# A nanobody against a RelE/ParE family toxin

Let us begin with an arginine. It sat on a helix of our target, a bacterial type II toxin of the RelE/ParE family, and placed a positive charge right beside a stretch of hydrophobic side chains. Our binder was a nanobody, numbered here sequentially along its chain rather than by an antibody convention. Every structure and every effect on binding was computed, and none was measured.

The toxin sequence: MKPLRFVGSSLDDLRSMPATVRHALGIELMTVQYGGEPRDFKPMKAVGADAYEIRYRDIHGAFRVIYVARLADAVYVLHAFQKKTQKTPKSDIDLAARRYKSIGE

The starting nanobody: QVKLEESGGGLVQAGRSLRLSCAASEHLDDPYAMGWFRQAPGKERESVAVIIDLFGLTSYADSVKGRFTISRDNAKKTLYLQMNSLKPEDTAVYYCAARDIEASGYDSWGQGTQVTVSS

Structure prediction before any mutation:
Amino acid sequence: MKPLRFVGSSLDDLRSMPATVRHALGIELMTVQYGGEPRDFKPMKAVGADAYEIRYRDIHGAFRVIYVARLADAVYVLHAFQKKTQKTPKSDIDLAARRYKSIGE
Amino acid sequence: QVKLEESGGGLVQAGRSLRLSCAASEHLDDPYAMGWFRQAPGKERESVAVIIDLFGLTSYADSVKGRFTISRDNAKKTLYLQMNSLKPEDTAVYYCAARDIEASGYDSWGQGTQVTVSS
Repeated sequence: MKPLRFVGSSLDDLRSMPATVRHALGIELMTVQYGGEPRDFKPMKAVGADAYEIRYRDIHGAFRVIYVARLADAVYVLHAFQKKTQKTPKSDIDLAARRYKSIGE
Repeated sequence: QVKLEESGGGLVQAGRSLRLSCAASEHLDDPYAMGWFRQAPGKERESVAVIIDLFGLTSYADSVKGRFTISRDNAKKTLYLQMNSLKPEDTAVYYCAARDIEASGYDSWGQGTQVTVSS
């Protein structure tokens, strides 16, 4: 099972979410750590190669986690946020893309 | 410097239960994960149970699922391992460990407590 690594403020952003949301996202992240696929996810090509977005929704709203799992040493959590619109905002995509580049350096 | 101290080990008959405790000798910063590990003679140390407070998640080795329960008392900052239906195969030195958020692995370890399960 690969460890998680949190890039930038992604850990603090997760900490700010409701406990039920953190629990649900944690289940999906643990699935990824074992080499499985989340229940609802999509590729995030604008972020980088092999970047993906976990999608989750409940009574608190729609939540997203952008991650990279292909690296051998860890699953990298690039960005966690609550989505306010139908599409992921460009600012969230750009932040995740900057953090994606930082894990290669 | 933080030290972890395990207690509650001993000799017990198969089928019986033990409860291990892990206390910090000094204040711990909010760790990302805490866990119990064990090492039998001549074997590699293995993960037994892990708790991740951020997600309210626990994870168990397949060999202990349904028998062992990890828990944490937030007020006391104490980690527990309830070990039910013990088997001779559970005989090992049990270690408590903590992982800080910025660590690449578990960077705080206890000295270990011996658990011996007789048939």

That arginine was the toxin's R15, and it formed a salt bridge with D30 in the nanobody's CDR1 loop. CDR2 lay against the toxin's helices, while CDR3 reached its N-terminal strand. Each design was built on, and compared with, the best so far, which I will call the reference. Substitutions were always in the nanobody.

## The CDR1 tyrosine and the flank of CDR2

The first design combined Y32F and S59L. Y32 had rested on the toxin's L4 and F6, and S59 had made a hydrogen bond to the toxin's Y34. The modelled interaction got much weaker, and the variant could not be placed reliably. Both substitutions removed a hydroxyl, so lost polar contacts were a possible cause.

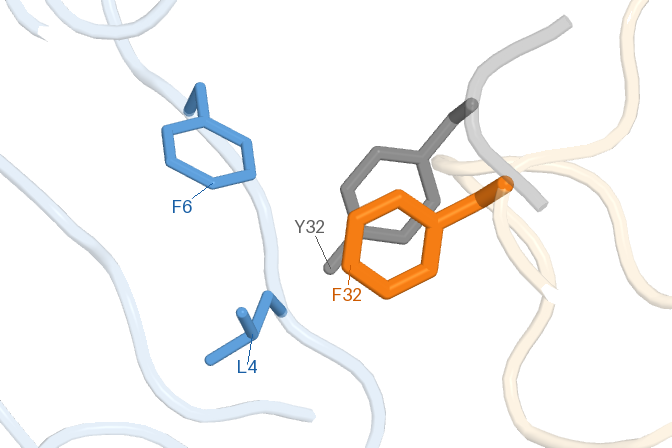
Y32F beside the toxin's L4 and F6, with the old side chain gray, the new one orange and target residues blue. In every panel, a dashed line is a polar contact in that particular model; the text goes by what most predictions agree on, which may be fewer bonds.

Y32F appeared again with L54F and L57Y. On the toxin, L54 had touched L11 and R15 and made a backbone hydrogen bond to R22, while L57 had covered G26, I27 and M30. This set was predicted to weaken binding, and its position was uncertain. Aromatic rings may have been too bulky where leucines had fitted.

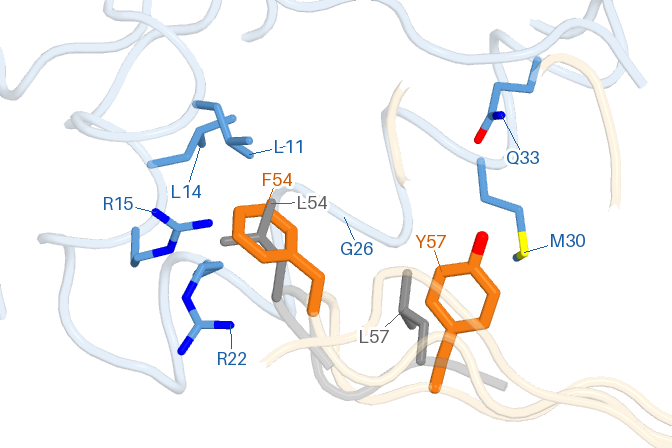
L54F and L57Y among target residues including L11, R15, G26 and M30.

Next came Y32Q, G56N and I101L. Besides the tyrosine, these replaced a glycine whose backbone bonded to the toxin's H23 and an isoleucine lying against its F6 and L11. They were expected to hurt badly. No dependable complex emerged, though glutamine was plausibly a poor stand-in for a ring on a hydrophobic patch.

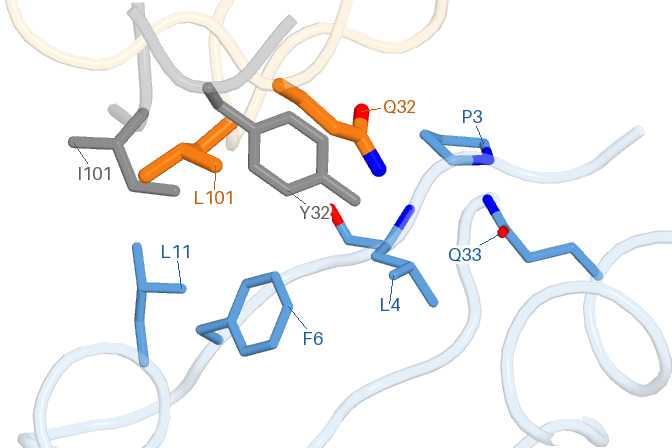
I101L and Y32Q near the toxin's L4, F6 and L11.

L57T and R99M changed the leucine over the toxin's G26, I27 and M30, and an arginine that bonded to the backbone of its L4 while sitting near the like charge of its R5. The modelled interaction weakened, with no clear docking arrangement. Any relief from repulsion may have been outweighed by losing that hydrogen bond and some hydrophobic surface.

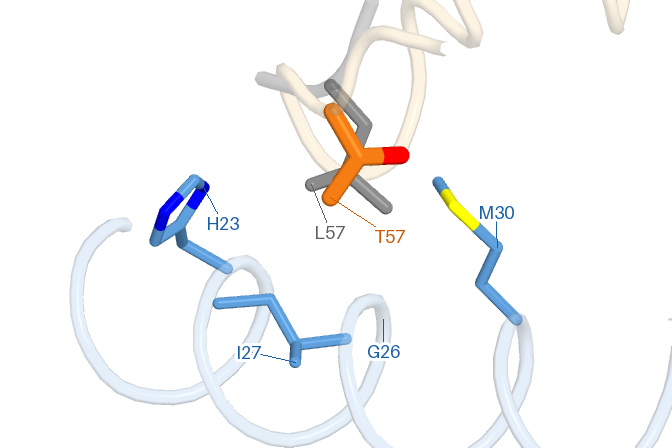
L57T facing the toxin's H23, G26, I27 and M30.

The same leucine was changed in L57V, paired with S104D at a serine that had only grazed the toxin's R5. Binding was predicted to weaken sharply, and the geometry was unresolved. Valine may have been too short, but the new negative charge could equally have been responsible.

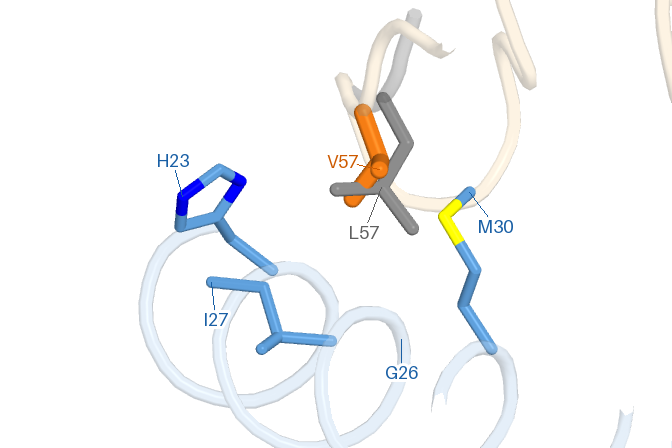
L57V against the toxin's H23, G26, I27 and M30.

D30Q, Y32M and S59Y replaced the partners of the toxin's R15, its L4 and F6, and its Y34, respectively. Together they were expected to hurt a great deal. The model offered no trustworthy placement, but neutral glutamine could not have kept the salt bridge. The starting nanobody was still the reference.

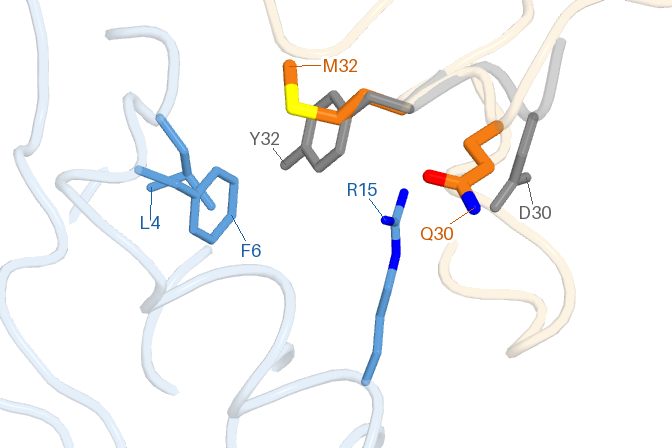
Y32M and D30Q laid onto the earlier design's pose, near the toxin's L4, F6 and R15.

## CDR1 and CDR3 at the edges of the site

Now consider P31A and S104R. P31 had no lasting contact with the toxin, and S104 had only its glancing one with R5. The modelled interaction got much stronger, and this design became the reference.

R104 lay against the toxin's P3 and D73 and bonded to the backbone of D73, while A31 brushed its L11 and R15. The nanobody's D29 gained a salt bridge to R15, and its E102 settled on the toxin's L4 and R5. Some packing was lost, namely binder F55 on R22, L57 on M30 and I101 on L11. Arginine's reach probably added an anchor, and removing proline may have let CDR1 adjust, but the two effects could not be separated.

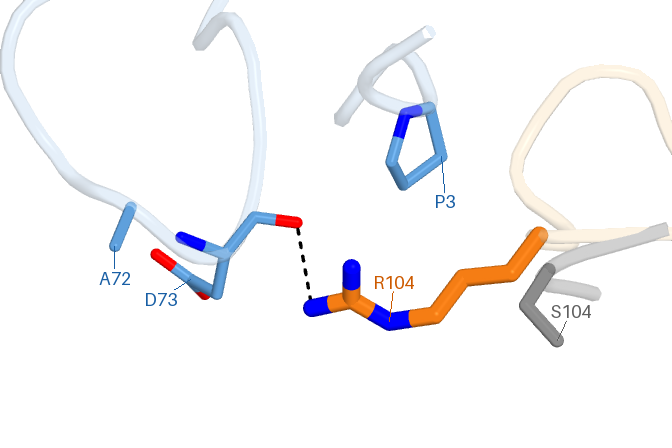
S104R by the toxin's P3, A72 and D73, with the old binder laid onto the new pose.

D30Q and I101Q followed. D30 still paired with the toxin's R15, and I101 now rested on its L4. A large weakening of binding was predicted. The nanobody shifted, leaving Q30 just skimming R15 and Q101 hardly reaching L11 and R15. Its Y32 and L54 found new hydrophobic contacts, but its D29 salt bridge and E102 packing disappeared. The glutamines apparently supplied neither the charge nor the nonpolar surface that had held the loops in place.

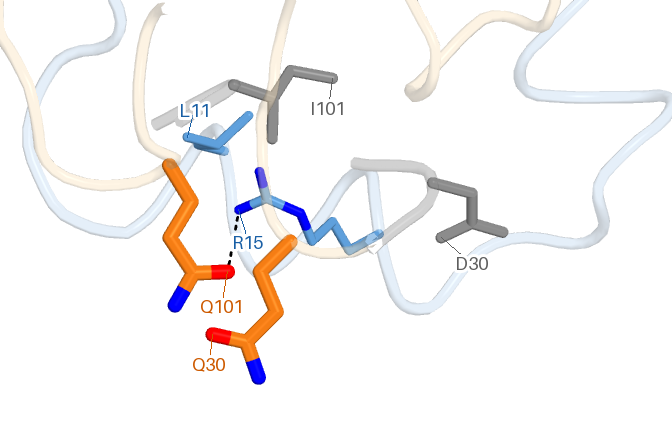
I101Q and D30Q near the toxin's L11 and R15, with the old binder laid onto the new pose.

## The helical face and the N-terminal strand

The next design carried D30G, A31K and F55L. D30 and A31 had faced the toxin's R15, while F55 had nestled among its L4, L14, G26 and L29, with a backbone hydrogen bond to H23. The combination was expected to hurt severely, and no reliable structure resulted. Removing an acid and adding a lysine beside an arginine looked unfavorable, and leucine may have underfilled the ring's space.

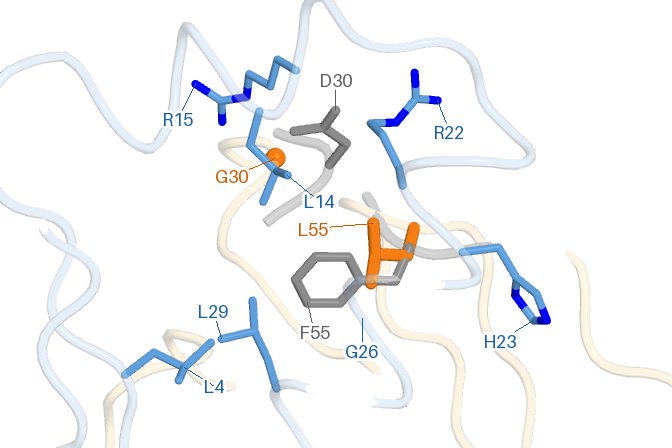
F55L and D30G laid onto the earlier design's pose, with target residues including L4, L14, R15 and L29.

L54P, G56E and L57V all fell in CDR2. L54 had touched the toxin's R15, L54 and G56 had made backbone bonds to its R22 and H23, and L57 had covered its H23, G26 and I27. The modelled interaction became far weaker, with the binding mode left unclear. Proline restricts the backbone and lacks an amide hydrogen, so it may have distorted this turn.

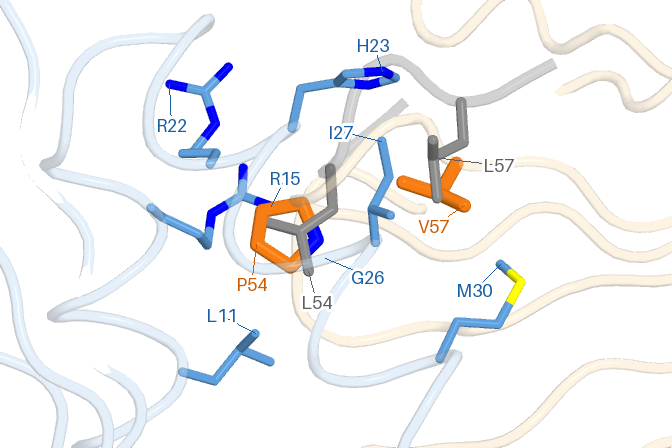
L57V and L54P along the toxin's R15, R22, H23, G26 and I27.

In CDR3, D100N, A103V and G105S changed residues that scarcely met the toxin, with only A103 brushing its P3. These were predicted to strengthen binding, and they were carried into a new reference.

The new side chains made no more contact than the old, but their neighbors did. The nanobody's I101 gained a backbone-to-backbone hydrogen bond with the toxin's L4, and its E102 and R104 bonded to the backbones of the toxin's F6 and A72. The likely benefit was indirect, through a loop better shaped to meet the strand.

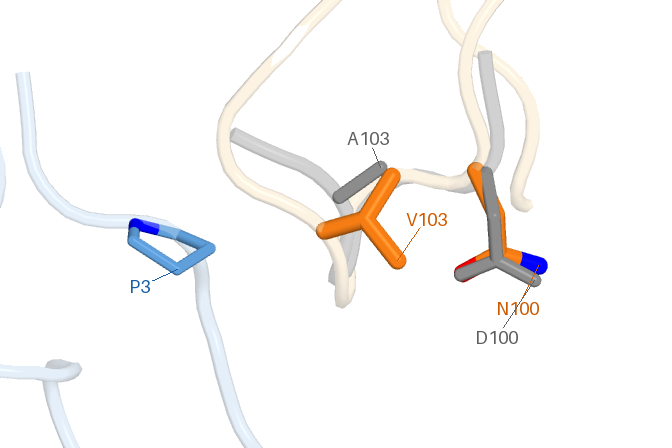
A103V and D100N, with the toxin's P3.

Then came G56L, L57I and I101L. G56 had offered only its backbone to the toxin's H23, L57 had lain on G26 and I27, and I101 had touched F6 while bonding to L4. The modelled interaction got stronger, so this design took over as the reference.

L56 kept the backbone bond and added packing on the toxin's A19 and R22, and I57 extended to its M30. L101 held the bond to L4 but no longer touched F6. Elsewhere, binder A31 packed against L11 and L54 against R15, while R104 lost its bond to D73. Fuller hydrophobic coverage of the helix was a plausible explanation. I101L had also appeared in an earlier design predicted to bind much more weakly, which showed how little a group's outcome said about one member.

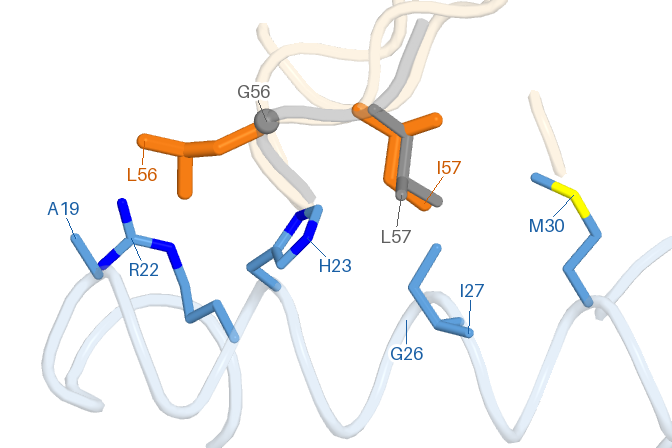
L57I and G56L over the toxin's A19, R22, H23, G26, I27 and M30.

## The CDR2 phenylalanine and the charged contacts

I52F, F55Y and E102M were tried together. I52 had no stable contact, F55 occupied its hydrophobic pocket, and E102 lay along the toxin's R5 and F6, with a salt bridge to R5 and a backbone bond to F6. Binding was predicted to weaken greatly, and the complex was poorly defined. A hydroxyl may have been unwelcome in the pocket, and methionine could not reproduce the salt bridge.

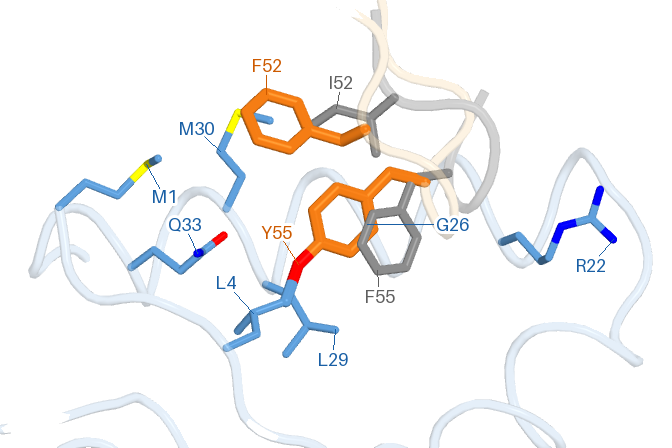
F55Y and I52F near target residues including L4, G26, L29 and M30.

Another design joined D29V, F55L and V103Y. D29 had paired with the toxin's R15, F55 had sat among its L4, L14, G26 and L29, and V103 had lightly met its P3. This was expected to hurt considerably. With no credible placement, I could only suspect the missing charge and the smaller side chain in the pocket.

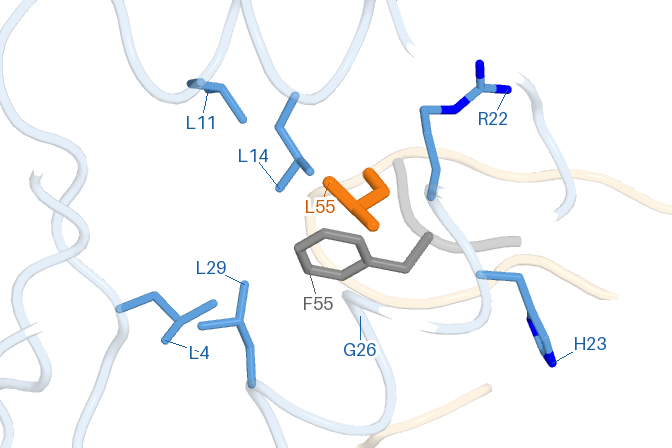
F55L surrounded by target residues including L4, L14, G26 and L29.

F55S and R99M replaced that same ring and an arginine that by now just grazed the toxin's M1. The modelled interaction was much weaker, and the nanobody found no convincing position. Since R99 contributed so little contact, the likelier cause was a small polar serine leaving the pocket empty.

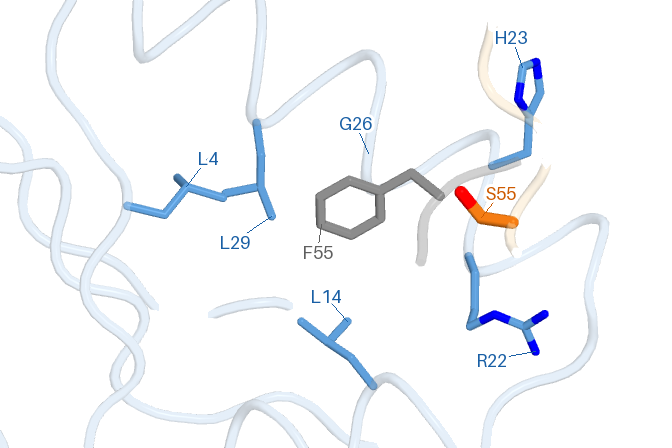
F55S laid onto the earlier design's pose, amid target residues including L4, L14, G26 and L29.

D29L, D30G and L101Y changed both aspartates bridging to the toxin's R15, along with the leucine whose backbone bonded to its L4. The prediction was for far weaker binding, again without a settled structure. Leaving R15 with no acidic partner was a plausible reason, though tyrosine's bulk may have contributed.

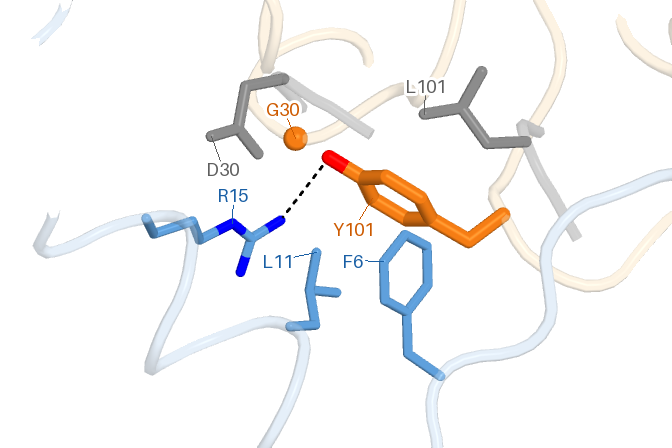
L101Y and D30G near the toxin's F6, L11 and R15.

## The interface as a whole

The best design overall carried P31A, G56L, L57I, D100N, I101L, A103V, S104R and G105S. Its interface was modelled with confidence, and it was predicted to bind far more strongly than the starting nanobody.

Its sequence: QVKLEESGGGLVQAGRSLRLSCAASEHLDDAYAMGWFRQAPGKERESVAVIIDLFLITSYADSVKGRFTISRDNAKKTLYLQMNSLKPEDTAVYYCAARNLEVRSYDSWGQGTQVTVSS

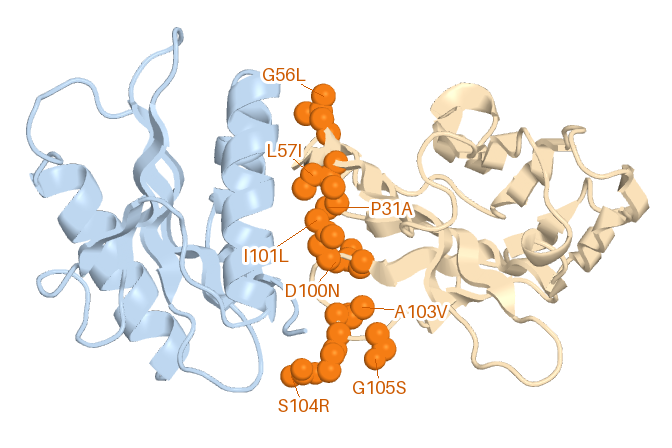
The whole final complex, with the toxin pale blue, the nanobody pale orange and side chains that differ from the start as orange spheres.

So what did this toxin want? The predictions favored acids at nanobody positions 29 and 30 to meet the toxin's R15, with a small alanine at 31 against its L11. In CDR2 they favored phenylalanine at 55, among the toxin's L4, L14, G26 and L29, flanked by leucines at 54 and 56 and isoleucine at 57, with the backbone bonds to R22 and H23 intact. In CDR3 they favored an aliphatic residue at 101 with its backbone paired to the toxin's L4, glutamate at 102 for its R5, and arginine at 104 reaching its P3 and A72.

The predictions argued against removing those acids, shrinking F55 or making it polar, putting proline or an aromatic ring at 54, shortening the side chain at 57, and replacing Y32 or S59. Because substitutions always came in groups, each of these preferences remained an inference.